Scientist: The target is a DUF6898 domain-containing protein from Rhodospirillaceae, possibly just one domain of it. The site spans several strands, a helix and nearby loops, and the binder is an antibody Fv.

The target sequence is MGTHQGNRPMTAKSSMPSRPREVLYEIRQSGAYMRVAAIDAETGIEAVMVGPASASLTTLQHNAARKLAFILSRNETPGR

The starting antibody is VH: EVQLVESGGGLVQPGGSLRLSCAASGFTFSSDEMSWVRQAPGKGLEWVSVISYRGNIYYADSVKGRFTISRHNSKNTLYLQMNSLRAEDTAVYYCARDAVSFDVWGQGTTVTVSS VL: DIVMTQSPSFLSASVGDRVTITCRASQGILNFLAWYQQKPGKAPKLLIYAAKYLHSGVPSRFSGSGSGTEFTLTISSLQPEDFATYYCQQNLSDYSYTFGQGTKLEIK

Folding the sequences together gives this model.
């Protein structure tokens, strides 16, 4: 079980423990560019980061995961 | 050659419906996120809707509940069903592939909503 | 929605000029920003993706920079074919791929 702590800001959460979200990655190189999709395993919601094929895969994965976190945060019910 | 070709535009009265099609060729359609983007006469670009390769769908607030995006991967075709059309929906409608931002666009099809 | 504001809305310049167009996001969008060129009666064309990467076939006089909330498109030496309307676009949020209002670049 992986924890994606680097991409989540420390906000004023309740005292309840955070559970890890499982994030899956799909990586596809197509000629001159590399496409990284980060997928939330629970919901199937995805976020894509694209860069040149020479770009750092770690950087692309990080950015895709940050985009996914943004998308997921907008889907959560406010006040919970 | 990568190509997108829209069709189905036309003149329609307010409250009417149209179905737009976008025929794709020259790439693996099922692997790419696809969007509709519109442009009212003399105005800027407005994103309308997206469908991901996994089938996740989102709409702009201005069309939510009235428009339905869909895709038929074996036909390499993207669709936009537009219901309850209003004058403010008058625009050129583009389909766009989102492989590397909107890297491929069709020529657009014109929708005019007028009495 | 993430509001994208371009500056200036209109620009008059001469062939050979260095031109800079600014795009500001209402909140942080990391590097999820693209630039497009559109000529009258034509579909937009992608210039820059991920804030700074040049799309295939785009002349090297175009460059992009920035991250977070402020981004620039620069044309190092304006050519006659560069007179067009330019749009920035954020693609951080799949709920609203919002565009800037456009910058029309005309010949002086």
């Amino acid at each position: 079980m992986g924890t994606h702590q680097g991409n989540r800001p420390m906000t004023a959460k309740s005292s309840m423990p955070s559970r890890p979200r499982e994030v899956l990655y799909e990586i596809r190189q197509s000629g001159a560019y590399m496409r990284v999709a980060a997928i939330d395993a629970e919901t199937g919601i995805e976020a894509v980061m694209v860069g040149p094929a020479s770009a750092s895969l770690t950087t692309l994965q990080h950015n895709a995961a940050r985009k996914l976190a943004f998308i997921l945060s907008r889907n959560e019910t406010p006040g919970r | 050659e990568v190509q997108l070709v829209e069709s189905g535009g036309g003149l329609v009265q307010p409250g009417g419906s149209l179905r737009l099609s976008c025929a794709a060729s020259g790439f693996t359609f099922s692997s790419d996120e696809m969007s509709w983007v519109r442009q009212a006469p003399g105005k800027g670009l407005e994103w309308v809707s997206v469908i991901s390769y996994r089938g996740n769908i989102y709409y702009a607030d201005s069309v939510k509940g009235r428009f339905t995006i869909s895709r038929h991967n074996s036909k390499n075709t993207l669709y936009l069903q537009m219901n309850s059309l209003r004058a403010e929906d008058t625009a050129v409608y583009y389909c766009a592939r989102d492989a590397v931002s909107f890297d491929v666009w069709g020529q657009g099809t014109t929708v005019t909503v007028s009495s | 929605d993430i509001v994208m504001t371009q500056s200036p809305s209109f620009l008059s310049a001469s062939v050979g000029d260095r031109v800079t167009i600014t795009c500001r996001a209402s909140q942080g969008i990391l590097n999820f920003l693209a630039w497009y060129q559109q000529k009258p009666g034509k579909a937009p064309k992608l210039l820059i993706y991920a804030a700074k990467y040049l799309h295939s076939g785009v002349p090297s006089r175009f460059s992009g920079s920035g991250s977070g909330t402020e981004f620039t498109l620069t044309i190092s030496s304006l050519q006659p074919e560069d007179f067009a309307t330019y749009y920035c676009q954020q693609n951080l949020s799949d709920y609203s791929y919002t565009f800037g209002q456009g910058t029309k670049l005309e010949i002086k």

Colleague: Every structure and change in binding here is computed, not measured. Numbering is sequential along each chain, and residues not marked heavy or light are the target's. Each candidate is compared with the parent, the best design so far.

Scientist: How would you rate heavy Y53→R, in CDR-H2, as a change to binding?

Colleague: Beneficial, by prediction, so it becomes the parent. The tyrosine hydrogen-bonds to E26 and rests against R35, whereas arginine forms salt bridges with E26 and E46. Pairing with these acidic strand residues seems to outweigh sitting near the positive R28, along with losing heavy R54's bridge to E26 and heavy N56's hydrogen bond to the G44 backbone.

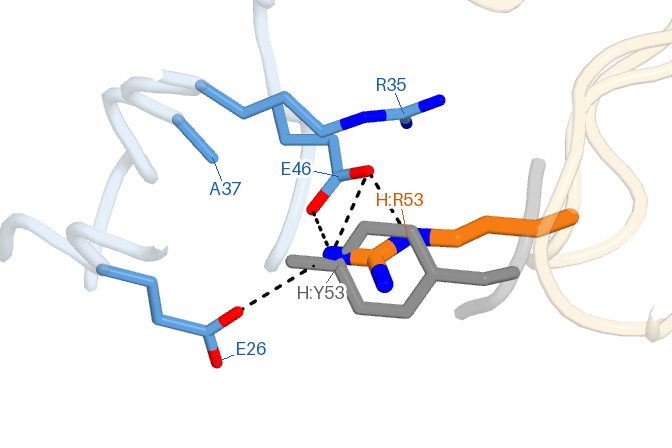
Heavy Y53→R near target E26, R35 and E46, with the old side chain gray, the new one orange and target residues blue. The close-ups each come from a single predicted structure, whose polar contacts are dashed; the discussion ignores those that don't recur across predictions.

Scientist: Is light F32→L + light N91→D likely to hurt the interaction?

Colleague: Yes, the prediction is worse, so the parent stays. In CDR-L1, leucine keeps the phenylalanine's contact with M49 and K67 but loses N63. In CDR-L3, aspartate retains a backbone hydrogen bond to K67 and adds a salt bridge with it. Lost ring packing may outweigh that bridge, but the mutations can't be judged separately.

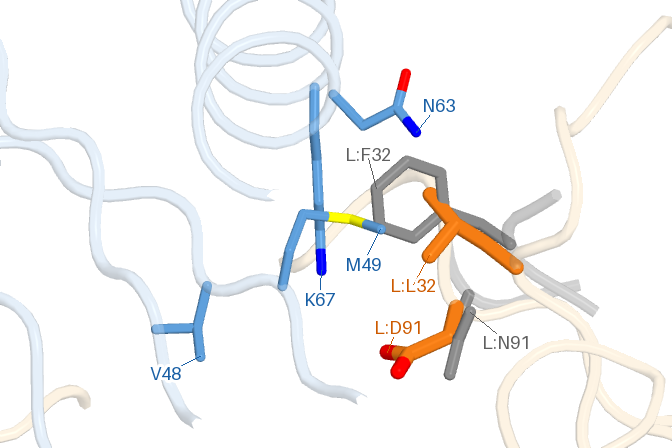
Light F32→L + light N91→D with target M49, N63 and K67.

Scientist: Does light N31→R help or hurt?

Colleague: Neither, in the model, and it isn't kept. This CDR-L1 asparagine only grazes M49 and N63, and arginine finds no lasting partner, so there is probably little to lose or gain.

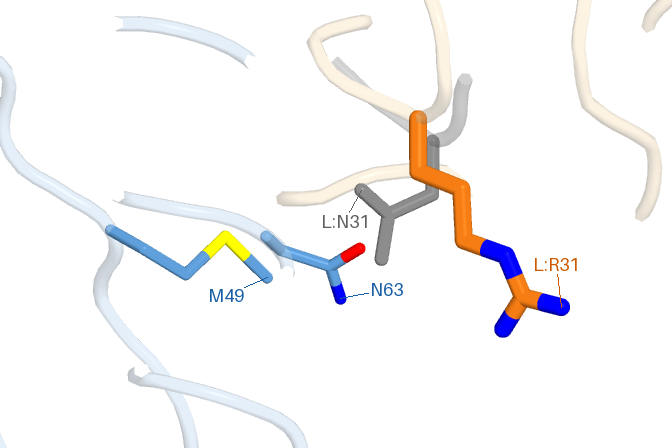
Light N31→R with target M49 and N63.

Scientist: How do you rate heavy V100→A + light Y97→L?

Colleague: Neutral, by prediction, so neither carries forward. In CDR-H3, alanine still lies against Y33 and V50, as valine does. In CDR-L3, leucine loses the tyrosine's faint touch on K67. Heavy D32 also picks up a salt bridge with R28. Smaller side chains seem tolerated, at least in this combination.

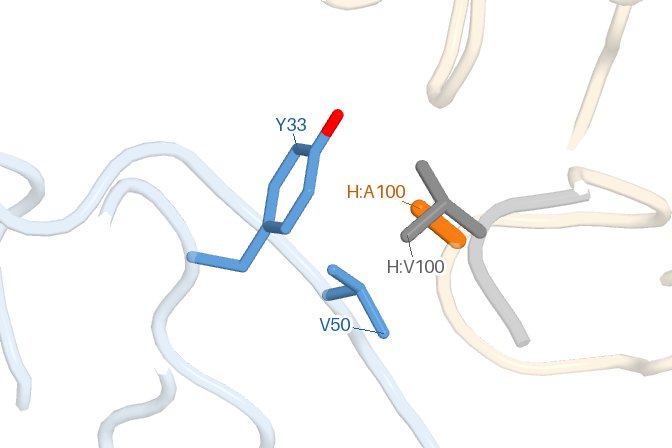
Heavy V100→A with target Y33 and V50.

Scientist: Would light S93→D weaken binding?

Colleague: No, it is predicted to help, and this is the new parent. The CDR-L3 serine sits against F70 on the helix. Aspartate keeps that contact and also meets R74 in a salt bridge, a plausible source of the gain. Elsewhere, light Y95 settles against I71 and heavy D32 pairs with R28.

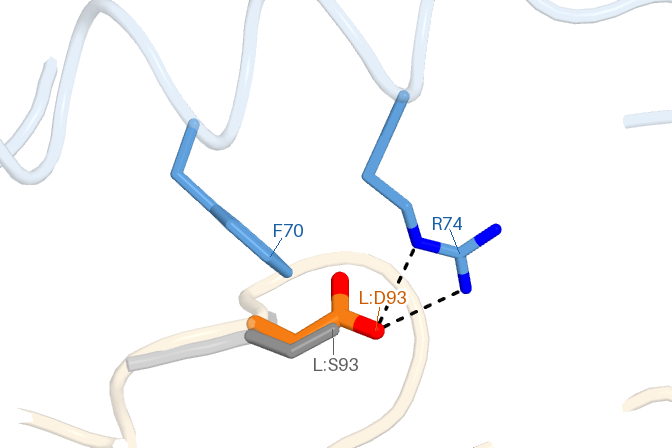
Light S93→D with target F70 and R74.

Scientist: Say whether light Y95→I hurts or helps.

Colleague: Neither, as modelled, so the parent stands. This CDR-L3 tyrosine lies along I71, R74 and N75, hydrogen-bonding to N75. Isoleucine holds only R74, while light Y53 gains contact with G51. The contacts don't explain why the losses cost so little.

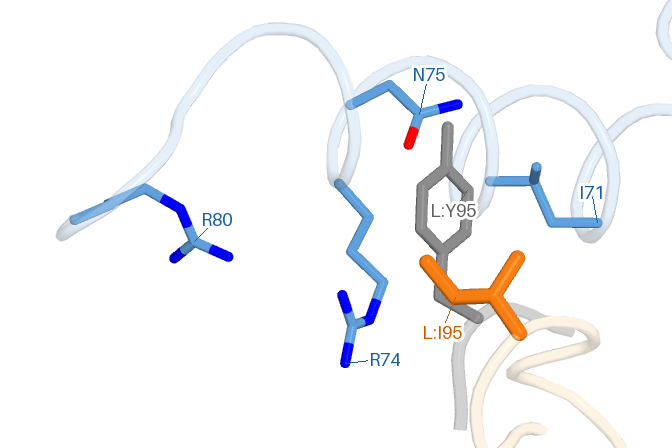
Light Y95→I with target I71, R74 and N75.

Scientist: What is your rating for light Y53→M, in CDR-L2?

Colleague: Harmful, by prediction, and it is dropped. Both side chains touch P52, so the contacts alone give no reason. Aromatic rings often stack well on proline, and a flexible methionine may be a poorer substitute.

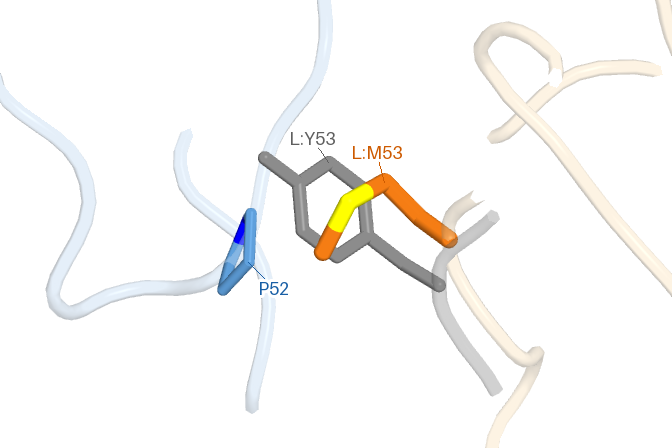
Light Y53→M with target P52.

Scientist: Is light L92→K likely to hurt?

Colleague: Yes, the computed result is far worse, so leucine stays. From CDR-L3 it packs against K67 and F70, while lysine retains only F70. Putting a positive charge beside K67, where a nonpolar side chain fits, probably adds repulsion to the loss of packing.

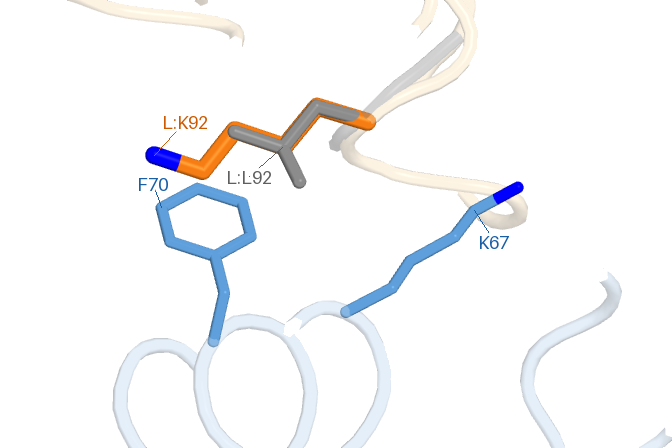
Light L92→K with target K67 and F70.

Scientist: Does heavy S31→D + heavy N56→R help or hurt?

Colleague: It helps, in the prediction, and both mutations enter the parent. In CDR-H1, serine hardly reaches R28, but aspartate forms a salt bridge with it. In CDR-H2, arginine keeps the asparagine's contact with I45 and adds a hydrogen bond to the T43 backbone. Light Y53 also gains G51. Charge pairing and longer reach could both contribute, and neither can be credited alone.

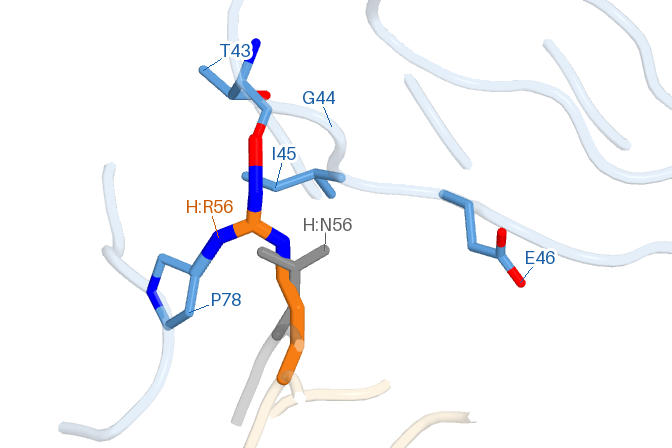
Heavy N56→R with target T43, G44 and I45.

Scientist: Rate heavy E33→D, also in CDR-H1.

Colleague: Most likely neutral for predicted binding, so it isn't adopted. The glutamate has no persistent target contact, and aspartate sits near the similarly charged E46. Light F32 also loses N63. Shortening the acid apparently offers no useful partner.

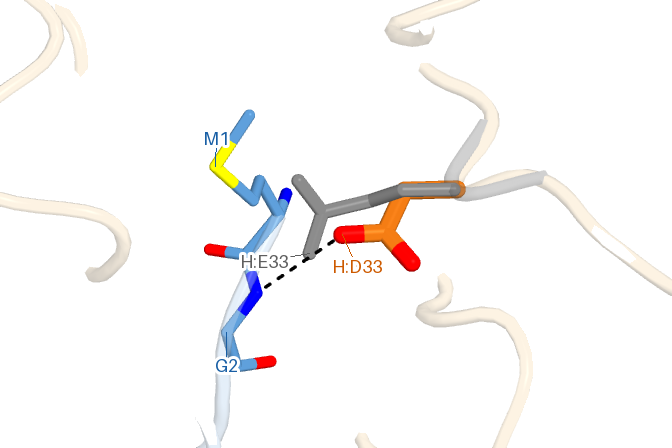
Heavy E33→D with target M1 and G2.

Scientist: Would light Y49→R damage the interaction?

Colleague: Yes, it is expected to, and the tyrosine stays. Although a framework residue, it covers Y33, V50 and G51, of which arginine keeps only V50. Light H55 loses its hydrogen bond to Y33, and heavy V100 shifts from Y33 toward V48 and M49. This uncharged strand surface seems to suit a broad ring better than a charged chain.

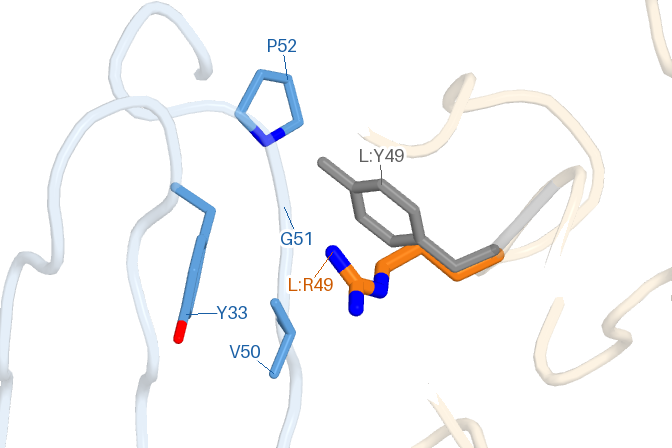
Light Y49→R with target Y33, V50 and G51.

Scientist: Say whether light L92→M helps or hurts.

Colleague: Neither, by prediction, so the parent is unchanged. Methionine packs against K67 and F70 just as leucine does. Taken with the lysine result, this suggests that nonpolar character matters more here than exact shape.

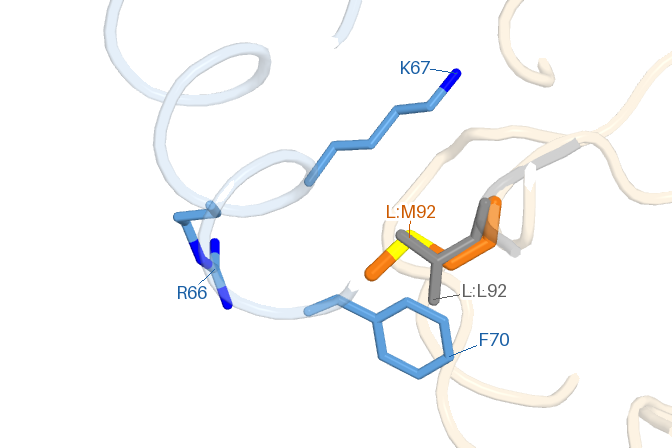
Light L92→M with target K67 and F70.

Scientist: How does light D93→N rate?

Colleague: Harmful, in the model, so aspartate remains. Asparagine keeps F70 but loses both the packing and the salt bridge with R74. It is nearly the same size, and neutral serine also does less well, which points to the negative charge as the useful feature.

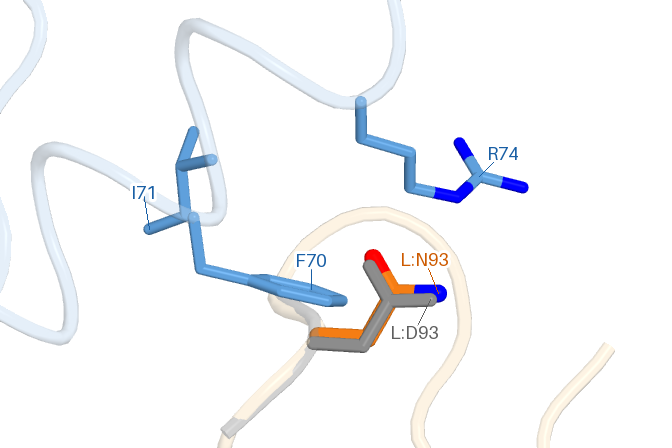
Light D93→N with target F70 and R74.

Scientist: Is heavy A99→E, in CDR-H3, likely to hurt?

Colleague: No, predicted binding stays about the same, and it isn't kept. Alanine just brushes V50, while glutamate hydrogen-bonds to the target's S30. That gain may be offset as heavy R56 loses I45, light Y95 loses I71 and light S56 loses its backbone hydrogen bond to Y33.

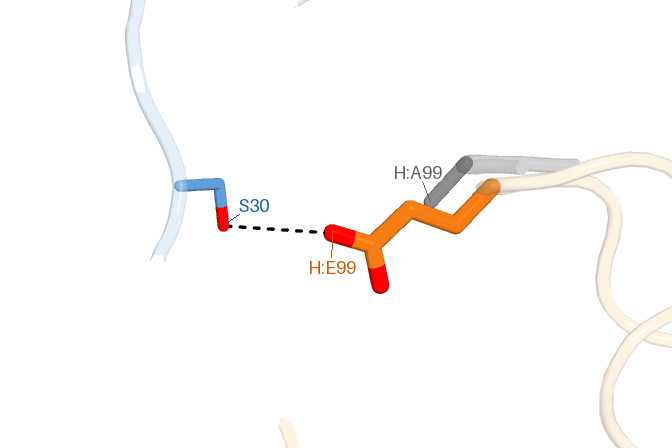
Heavy A99→E with target S30.

Scientist: Does light L30→D + light S96→N hurt or help?

Colleague: It hurts, and the predicted loss is large, so both are discarded. In CDR-L1, aspartate replaces leucine's packing on R66 with a salt bridge. In CDR-L3, asparagine loses the serine's marginal contact with R74. Elsewhere, light Y53 loses G51 and light Y95 loses R74, although heavy R54 pairs with E26 and light D94 packs against K67. The bridge to R66 may be poor compensation for the leucine, but either mutation could be responsible.

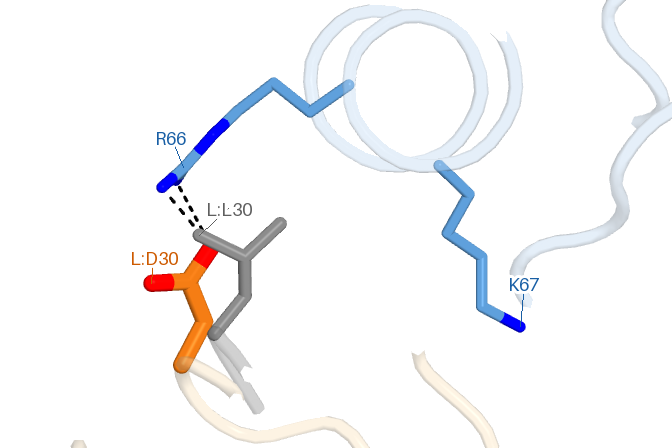
Light L30→D with target R66 and K67.

Scientist: What rating does light S56→G get?

Colleague: Neutral, as computed, so serine stays. This CDR-L2 residue makes a backbone hydrogen bond to Y33, and glycine makes no stable contact. That bond seems to contribute little.

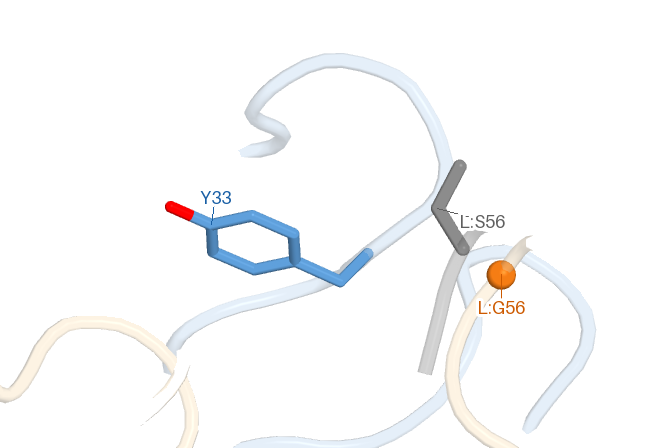
Light S56→G with target Y33.

Scientist: Which design comes out best overall?

Colleague: The one with heavy S31→D + heavy Y53→R + heavy N56→R + light S93→D. It is predicted to bind far better than the starting antibody, and its interface is modelled with confidence.

Its sequence is VH: EVQLVESGGGLVQPGGSLRLSCAASGFTFSDDEMSWVRQAPGKGLEWVSVISRRGRIYYADSVKGRFTISRHNSKNTLYLQMNSLRAEDTAVYYCARDAVSFDVWGQGTTVTVSS VL: DIVMTQSPSFLSASVGDRVTITCRASQGILNFLAWYQQKPGKAPKLLIYAAKYLHSGVPSRFSGSGSGTEFTLTISSLQPEDFATYYCQQNLDDYSYTFGQGTKLEIK

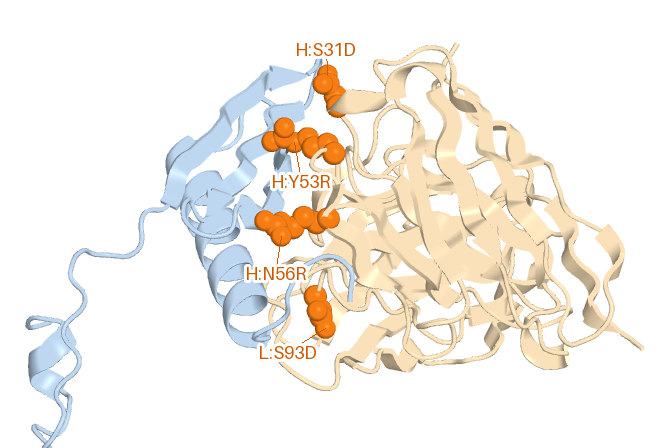
The whole final complex, with the target pale blue, the binder pale orange and side chains that differ from the start as orange spheres.

Scientist: So what does this target want from a binder?

Colleague: The predictions favor well-placed charges around preserved packing. On the heavy chain, that means arginine at 53 facing E26 and E46, with heavy R54 also pairing with E46. Heavy D31 facing R28 and heavy R56 reaching T43 are favored as a pair.

Along the helix, they favor an acid at light 93 for R74 and a nonpolar leucine or methionine at light 92 against K67 and F70. Light D94 also bridges to K67, though no candidate changes it. Over Y33, V50, G51 and P52, they favor tyrosines at light 49 and 53. Light L30 and light F32 are prudent to keep, although each is changed only alongside another mutation.

They argue against a positive charge at light 49 or 92, methionine at light 53 and neutralizing light D93. They also warn against counting on any new salt bridge, since the candidates that gain one while giving up nonpolar light-chain packing have weaker predicted binding.